The starting design is a 90-residue minibinder that lays its first and third helices against a largely helical surface of its target, the flagellar protein FliJ from Alphaproteobacteria.

Target sequence: MSGKKNTFERLALKEHIEMTKKARDMRLLHEELKHTELMKQQIDDALAQTPKKTAATTGNELKSGNWFVEKILEQRTTIQNKCDFLENEVTTAQEKLSAARLRHAKASDKASERHKEIMLEKENKREADLPKRNIIRNV

Starting binder sequence: MSQRELEELLSREVQEAITDIQEKQGYAPNEEIVAAARRHIREVERVLRDTPVSERVRQLLKIARLVLAFQLNLAESLLARERAARGEPS

Modelled complex:
Amino acid sequence: MSGKKNTFERLALKEHIEMTKKARDMRLLHEELKHTELMKQQIDDALAQTPKKTAATTGNELKSGNWFVEKILEQRTTIQNKCDFLENEVTTAQEKLSAARLRHAKASDKASERHKEIMLEKENKREADLPKRNIIRNV
Amino acid sequence: MSQRELEELLSREVQEAITDIQEKQGYAPNEEIVAAARRHIREVERVLRDTPVSERVRQLLKIARLVLAFQLNLAESLLARERAARGEPS
């Protein structure tokens, strides 16, 4: 085994794992945002299909219709707040992923450089230890 | 039971389902809110499948299902964030 350590290989692995976790986090947030936007669109479509109140509506029908419109509008506000929150979370996750990609790339470059140094040192030591076959004392 | 009485009952039951979730959001664990919302959604879906109603009441049931689905999604999201904050992502 190598007598020399390549600690940058362990660092590169660590940064790769972190990068993978951040990519997963960003993907999950983006899917949650997409789903929330779809739900908002469905509610907006339902609002567009809901007839506006008329003066001929009975008291019981009026109460039920107005109650549901009020609940829909409350939920639409809550959905919009969730969309806004998720958009910010996605942006933050994108920034974290970009930083993790850079850290992983730097660690990988250093690990590769260190590996080349170790291989070169092994090659130099092997050549220095080999005797020349053409040097024979027997006449 | 007349058709009108049935449709008034369904309207009231849907309002009660949505109100049930809203009240629970004040003090129930998110696990309980998820379970309740899923039960309410299943009941609305069963009624939509099995019960002949006017187009007006059918639209009301579909709207209620959408509201309940959002309440469920919110509770699931909050539950996931609670688990992450405890350091145990699922």
């Amino acid at each position: 085994m190598s007598g020399k350590k390549n600690t940058f290989e362990r660092l590169a692995l660590k940064e790769h794992i972190e990068m993978t976790k951040k990519a997963r986090d960003m993907r999950l947030l983006h899917e949650e945002l997409k789903h929330t936007e779809l739900m908002k669109q469905q509610i907006d479509d339902a609002l567009a299909q809901t007839p506006k109140k008329t003066a001929a509506t009975t008291g019981n029908e009026l109460k039920s219709g107005n109650w549901f419109v009020e609940k829909i509008l409350e939920q639409r506000t809550t959905i919009q707040n969730k969309c806004d929150f998720l958009e910010n979370e996605v942006t933050t996750a994108q920034e974290k992923l970009s930083a993790a990609r850079l850290r992983h790339a730097k660690a990988s470059d250093k690990a590769s450089e260190r590996h080349k140094e170790i291989m070169l040192e092994k090659e130099n030591k092997r050549e220095a230890d080999l005797p020349k076959r053409n040097i024979i004392r027997n006449v | 039971m007349s058709q009108r009485e049935l449709e008034e009952l369904l309207s009231r039951e849907v309002q009660e389902a949505i109100t049930d979730i809203q009240e629970k959001q004040g003090y129930a664990p998110n696990e309980e809110i998820v379970a309740a919302a899923r039960r309410h959604i299943r009941e609305v879906e069963r009624v939509l499948r099995d019960t002949p109603v006017s187009e007006r009441v059918r639209q009301l049931l579909k709207i209620a299902r959408l509201v309940l689905a959002f309440q469920l999604n919110l509770a699931e999201s909050l539950l996931a964030r609670e688990r992450a904050a405890r350091g145990e992502p699922s």

On the binder's helix 1, V14, Q15 and I18 gather around target W67 and F68, while Q22 hydrogen-bonds to target K71. Helix 3 runs from L60, against target F68, to S77 and R81, which meet target E32. All structures and binding effects described here are computed predictions, not measurements.

## Positions 22 and 56

What happens with Q22->E on helix 1 and R56->Y on helix 3? The mutant outperforms the starting design in silico, and both mutations are kept. E22 turns the hydrogen bond with target K71 into a salt bridge, though near the like charge of target E74. Where R56 had no steady partner, the tyrosine rests against target P51 and E61 and hydrogen-bonds to the target backbone at E61 and G65. Either mutation could be responsible.

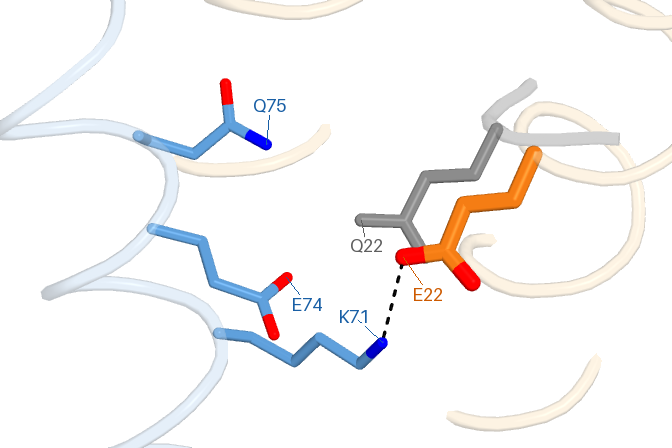
Q22->E beside target K71, E74 and Q75, with the old side chain gray, the new one orange and target residues blue. These views use one predicted model apiece and draw its polar contacts as dashes; the description keeps to bonds found in a majority of the models.

## Position 70

Does helix 3 benefit from the hydroxyl added by F70->Y? No, the mutant underperforms the best design so far in silico. Binder F70 lies against target M39, I43 and Q75, and this mostly nonpolar patch may offer a hydroxyl little. The mutant cannot be placed reliably, so that remains an inference.

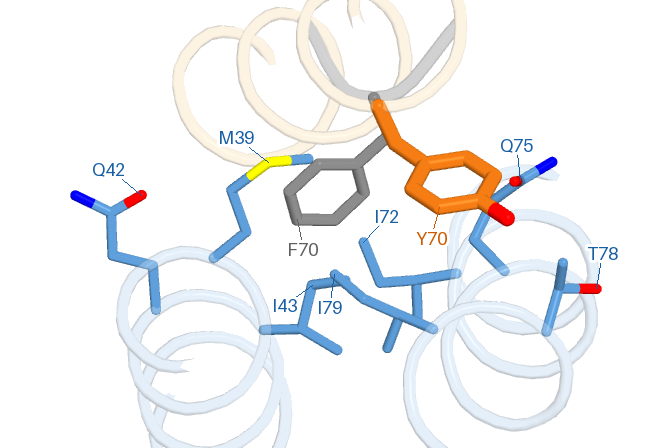
F70->Y near target M39, I43, Q75 and I79.

## Positions 70 and 73

How do F70->R and N73->S fare together on helix 3? They underperform by a wide margin in silico. The mutations remove the ring and an asparagine that touches target M39 and hydrogen-bonds to target K82. The new arrangement is uncertain, but placing a charge among nonpolar side chains is one plausible cost.

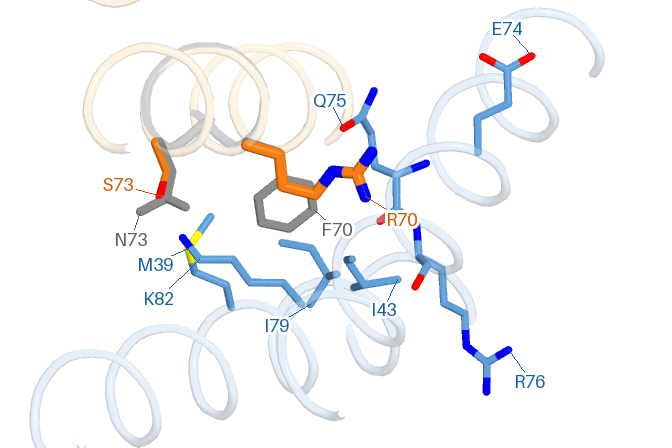
F70->R and N73->S, laid onto the earlier design's pose, near target M39, I43, Q75 and K82.

## Position 15

Is there anything to gain from Q15->W on helix 1? The computed result is about the same. The glutamine touches target W67 and F68, whereas the tryptophan touches target W67 and K71. The binder shifts, gaining some contacts but losing those of I18 with target W67 and Y56 with target E61, so the changes may cancel.

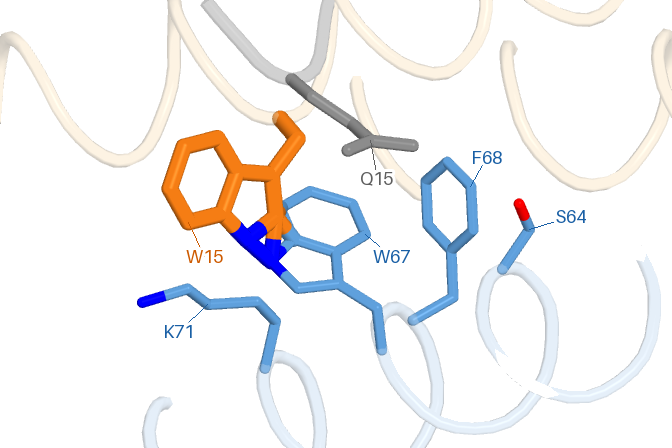
Q15->W beside target W67, F68 and K71.

## Position 11

What does S11->L do on helix 1? It outperforms the best design so far in silico and is carried forward. Both side chains only graze target S64 and F68, so direct contacts do not explain the gain. Leucine favors helices more than serine does and may help seat the binder, whose E8 now hydrogen-bonds to target N60 while L60 meets target G65.

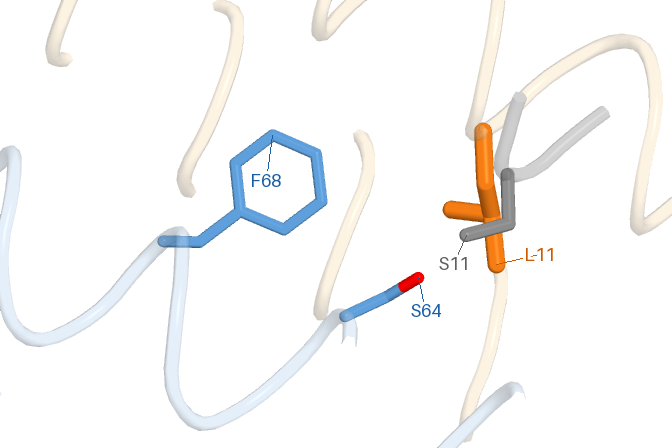
S11->L near target S64 and F68.

## Position 56

Would a larger ring, Y56->W, make a difference on helix 3? Hardly any in silico, and tyrosine stays. Tryptophan still covers target P51 and E61, although it gives up target T57 and the backbone hydrogen bond. A broad ring may matter more here than that bond.

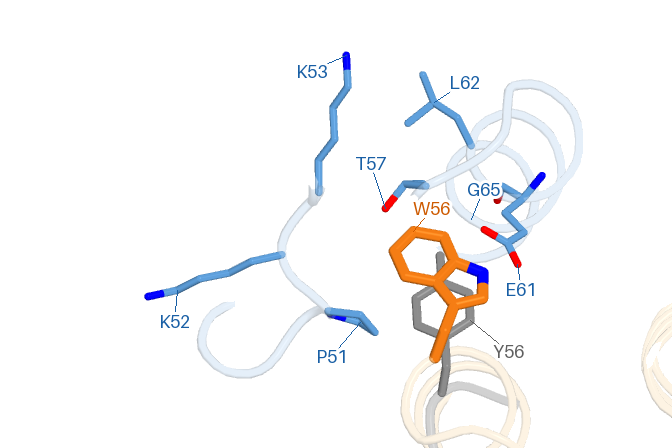
Y56->W among target P51, T57 and E61.

## Positions 66 and 70

What follows from L66->K and F70->H, both on helix 3? The pair underperforms in silico. K66 leaves the leucine's partners, target Q42 and I72, for target A46 and Q49, and binder V67 loses target K71 and I72. H70 keeps the phenylalanine's neighbors but is more polar. Poorer nonpolar packing could stem from either mutation.

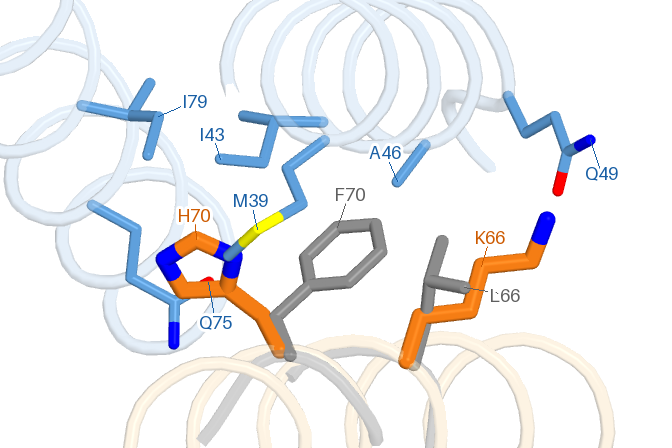
F70->H and L66->K near target M39, I43, A46 and Q49, with the old binder laid onto the new pose.

## Positions 73 and 77

How does helix 3 respond to N73->Y with S77->D? The mutant holds level in silico and is not kept. Y73 spreads over target H35, M39, I79 and K82, and hydrogen-bonds to target T36 instead of K82. D77 forms a salt bridge with target K82 but sits near the negative target E32, which may offset the added contacts.

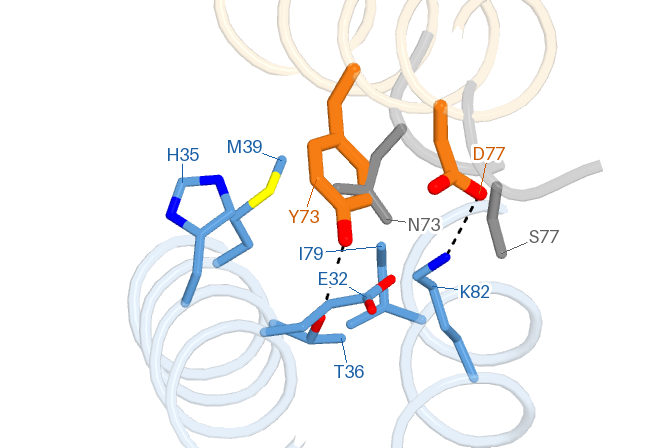
N73->Y and S77->D near target E32, H35, T36 and K82.

## Position 4

Does trimming helix 1 with R4->A matter? The prediction scarcely moves, and arginine stays. Alanine loses the contact with target T58, suggesting that this touch on a loop contributes little.

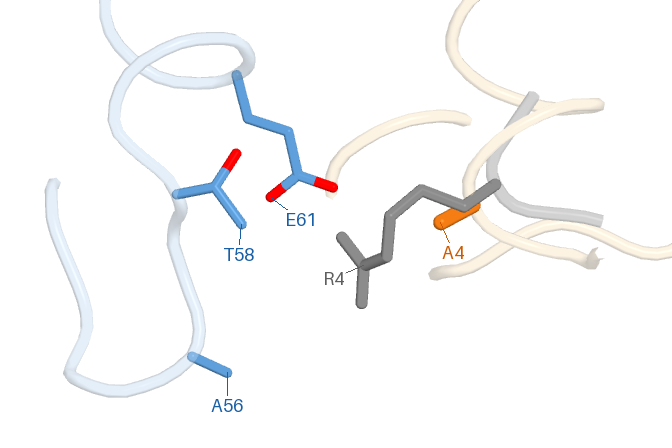
R4->A near target A56, T58 and E61.

## Positions 57 and 73

What about two aromatic residues on helix 3, V57->F and N73->W? In silico, this mutant underperforms. F57 loses the valine's contact with target E61. W73 reaches target T36, M39, I79 and K82 but lacks the asparagine's hydrogen bond to that lysine. Either loss might outweigh the extra packing.

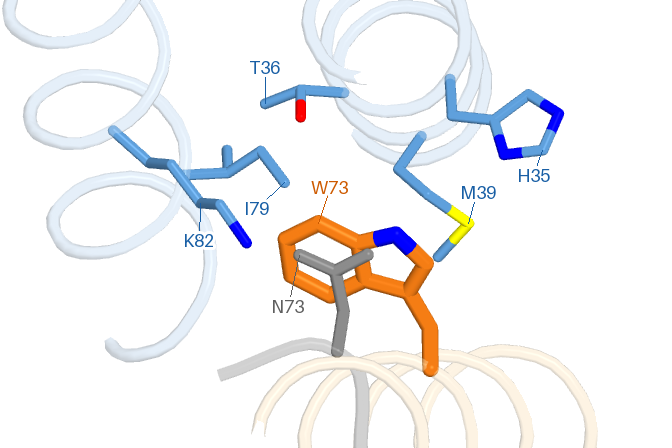
N73->W among target T36, M39, I79 and K82.

## Positions 18 and 69

How do I18->Q on helix 1 and A69->T on helix 3 compare with the best design so far? They underperform it in silico. Q18 keeps target W67 but loses target F68, and T69 lacks even the alanine's faint contact with target M39. Both add polarity beside nonpolar target residues, a likely cost that cannot be assigned to one alone.

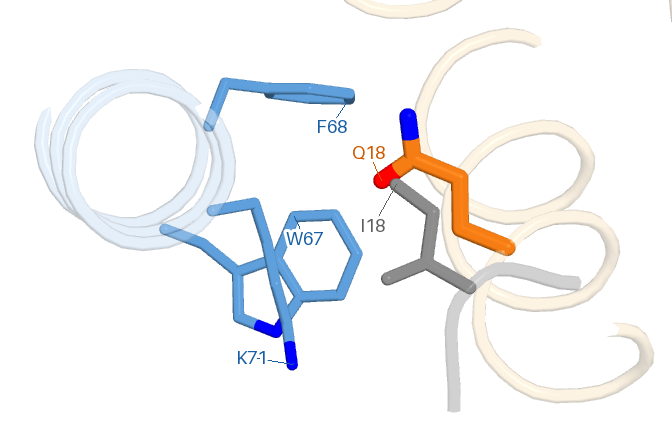
I18->Q beside target W67, F68 and K71.

## A charge at position 56

What comes of Y56->K, which puts a positive charge on helix 3? The lysine underperforms in silico. It forms a salt bridge with target E61, but gives up the ring's packing against target P51, T57 and E61 and its backbone hydrogen bond. One ion pair apparently cannot replace that broad contact.

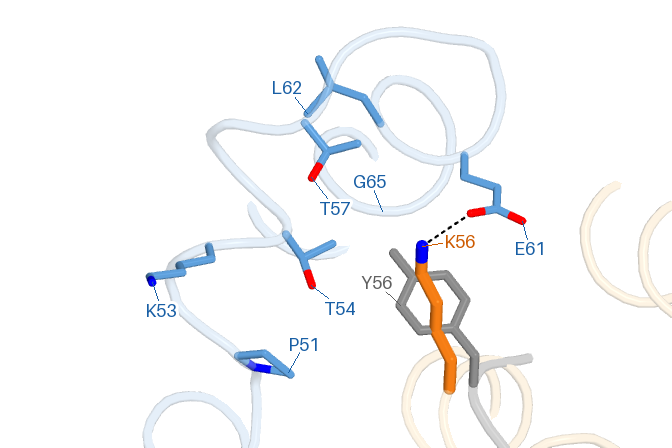
Y56->K among target P51, T57 and E61.

## Positions 14 and 70

Do V14->I on helix 1 and F70->L on helix 3 shift the balance? The mutant performs about equally in silico, and neither mutation is kept. I14 meets target F68 as valine does. L70 retains target M39, I43 and Q75 and adds target I79, suggesting that this position does not need an aromatic ring.

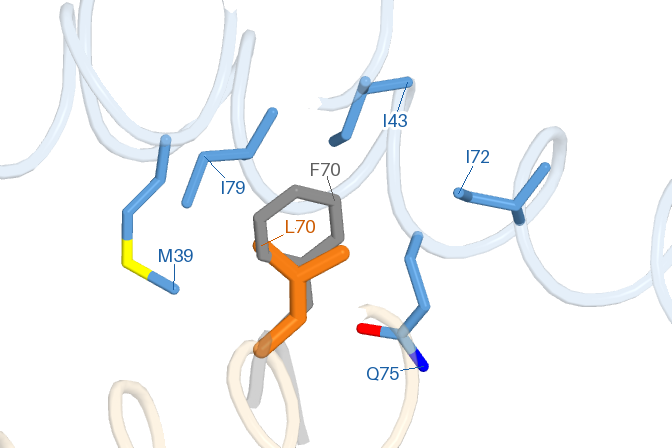
F70->L among target M39, I43, Q75 and I79.

## Position 66

What does the added bulk of L66->W do on helix 3? It makes the design underperform in silico. Tryptophan keeps target Q42 but loses target I72, and binder V67 parts from target K71 and I72. The large ring may keep this stretch of helix from settling closely.

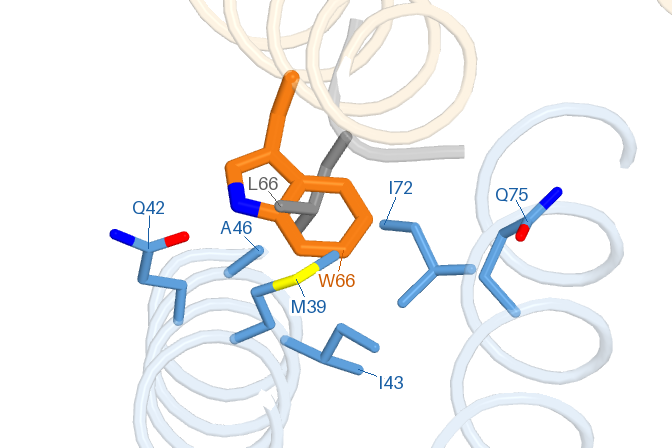
L66->W near target Q42, I43 and I72.

## Alanine at position 70

What if F70->A cuts this helix 3 side chain to a methyl group? The mutant outperforms in silico and becomes the best design so far. Alanine touches target Q75 and I79 in place of the ring's M39, I43 and Q75. Binder I63 gains target I72 as L66 loses it, and S77 hydrogen-bonds to target E32. A small, nonpolar, helix-favoring residue may let the whole helix fit better.

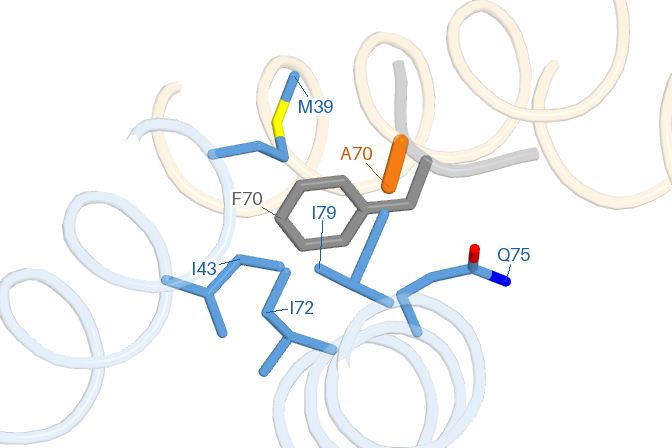
F70->A among target M39, I43, Q75 and I79.

## Positions 7 and 74

How does E7->R on helix 1 fare alongside L74->V on helix 3? Together they outperform the best design so far in silico, and both are kept. E7 sits near the like charge of target E61, whereas R7 forms a salt bridge with it and hydrogen-bonds to the backbone of target A56. V74, like the leucine, only brushes the target. The charge reversal is an appealing explanation, but the pair does not isolate it.

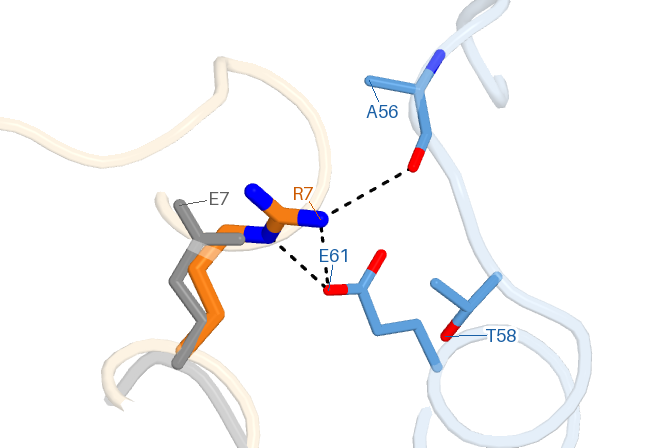
E7->R near target A56, T58 and E61.

## Position 7

Does R7->H on helix 1 change the picture? The two designs are about even in silico, and arginine stays. Histidine loses the salt bridge and the backbone bond, only skimming target E61. The earlier gain may therefore owe more to removing a repulsion, or to binder V74, than to those bonds.

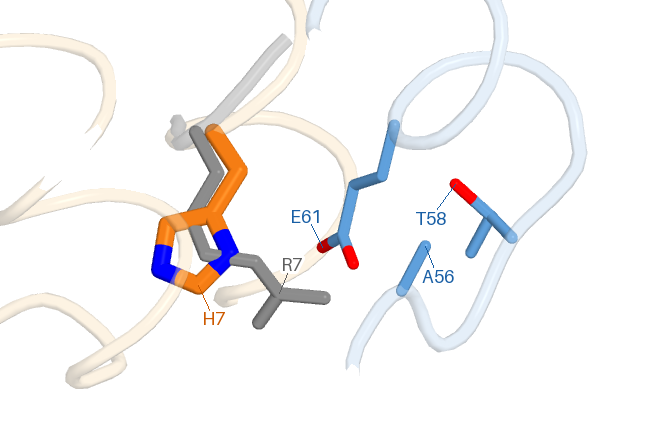
R7->H near target A56, T58 and E61.

## Position 74

What is the effect of V74->Y on helix 3? The mutant underperforms severely in silico. Valine lightly touches target T78, I79 and K82, while tyrosine finds no lasting partner. Binder I63 loses target P51, A69 loses target M39, and N73 loses its backbone hydrogen bond to target K82. Such scattered losses suggest that the bulky ring disturbs the seating of the helix.

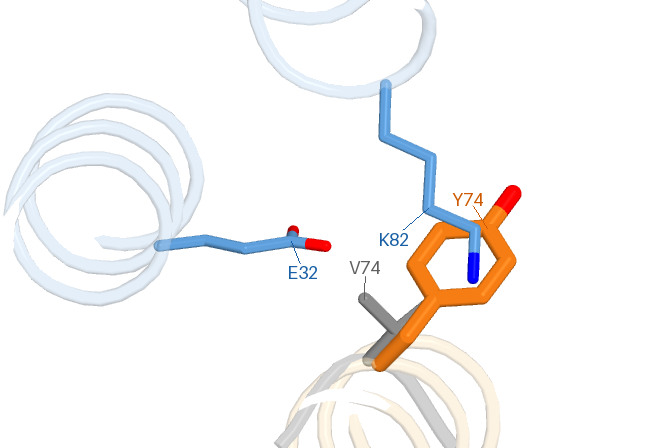
V74->Y near target E32 and K82, with the old binder laid onto the new pose.

## Position 22

What happens when E22->Q restores the starting residue on helix 1? Performance in silico is essentially unchanged, and glutamate stays. Glutamine trades the salt bridge with target K71 for a hydrogen bond and avoids the like charge of target E74. This points to R56->Y as the likelier source of the first mutant's gain.

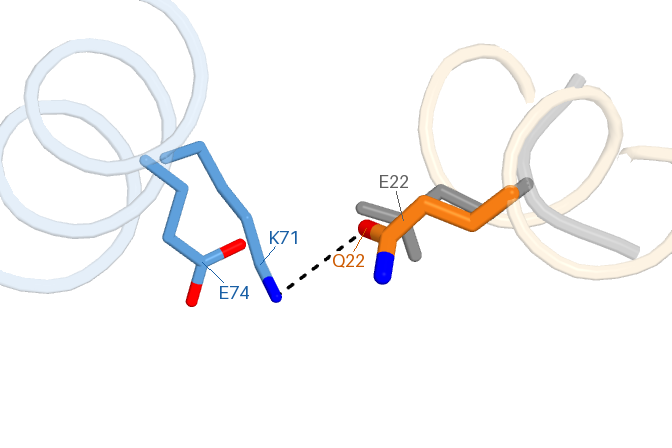
E22->Q beside target K71 and E74.

## The resulting design

The best design overall carries E7->R, S11->L, Q22->E, R56->Y, F70->A and L74->V. It far outperforms the starting design in silico, and its interface is predicted with confidence.

Final binder sequence: MSQRELRELLLREVQEAITDIEEKQGYAPNEEIVAAARRHIREVERVLRDTPVSEYVRQLLKIARLVLAAQLNVAESLLARERAARGEPS

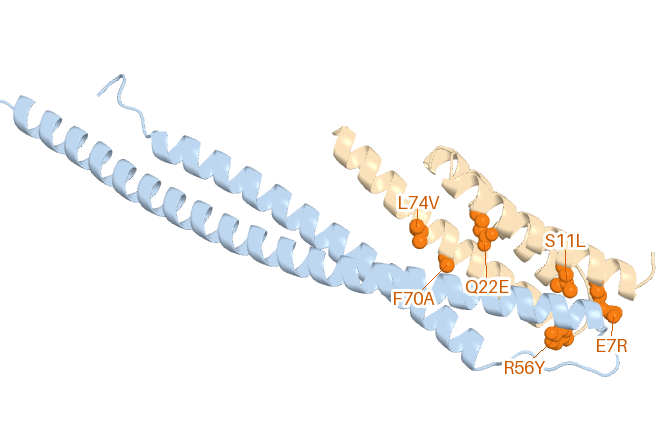
The whole final complex, with the target pale blue, the binder pale orange and side chains that differ from the start as orange spheres.

On binder helix 1, the predictions favor a nonpolar face, with L11, V14 and I18 covering the patch formed by target W67 and F68. Position 7 does well with arginine or histidine, and an acid there, close to target E61, is probably best avoided. Position 22 can meet target K71 with either glutamate or glutamine.

On helix 3, they favor an aromatic residue over lysine at position 56, against target P51 and E61, followed by aliphatic packing from L60, I63, L66 and V67. Compact nonpolar residues fare best farther along, with alanine at 70 and valine at 74. Binder N73, S77 and R81 add polar links to the target's charged E32, K82 and E89. The predictions disfavor tryptophan at 66, tyrosine at 70 and especially tyrosine at 74, and the paired mutations also suggest keeping polar side chains away from positions 18, 66 and 70.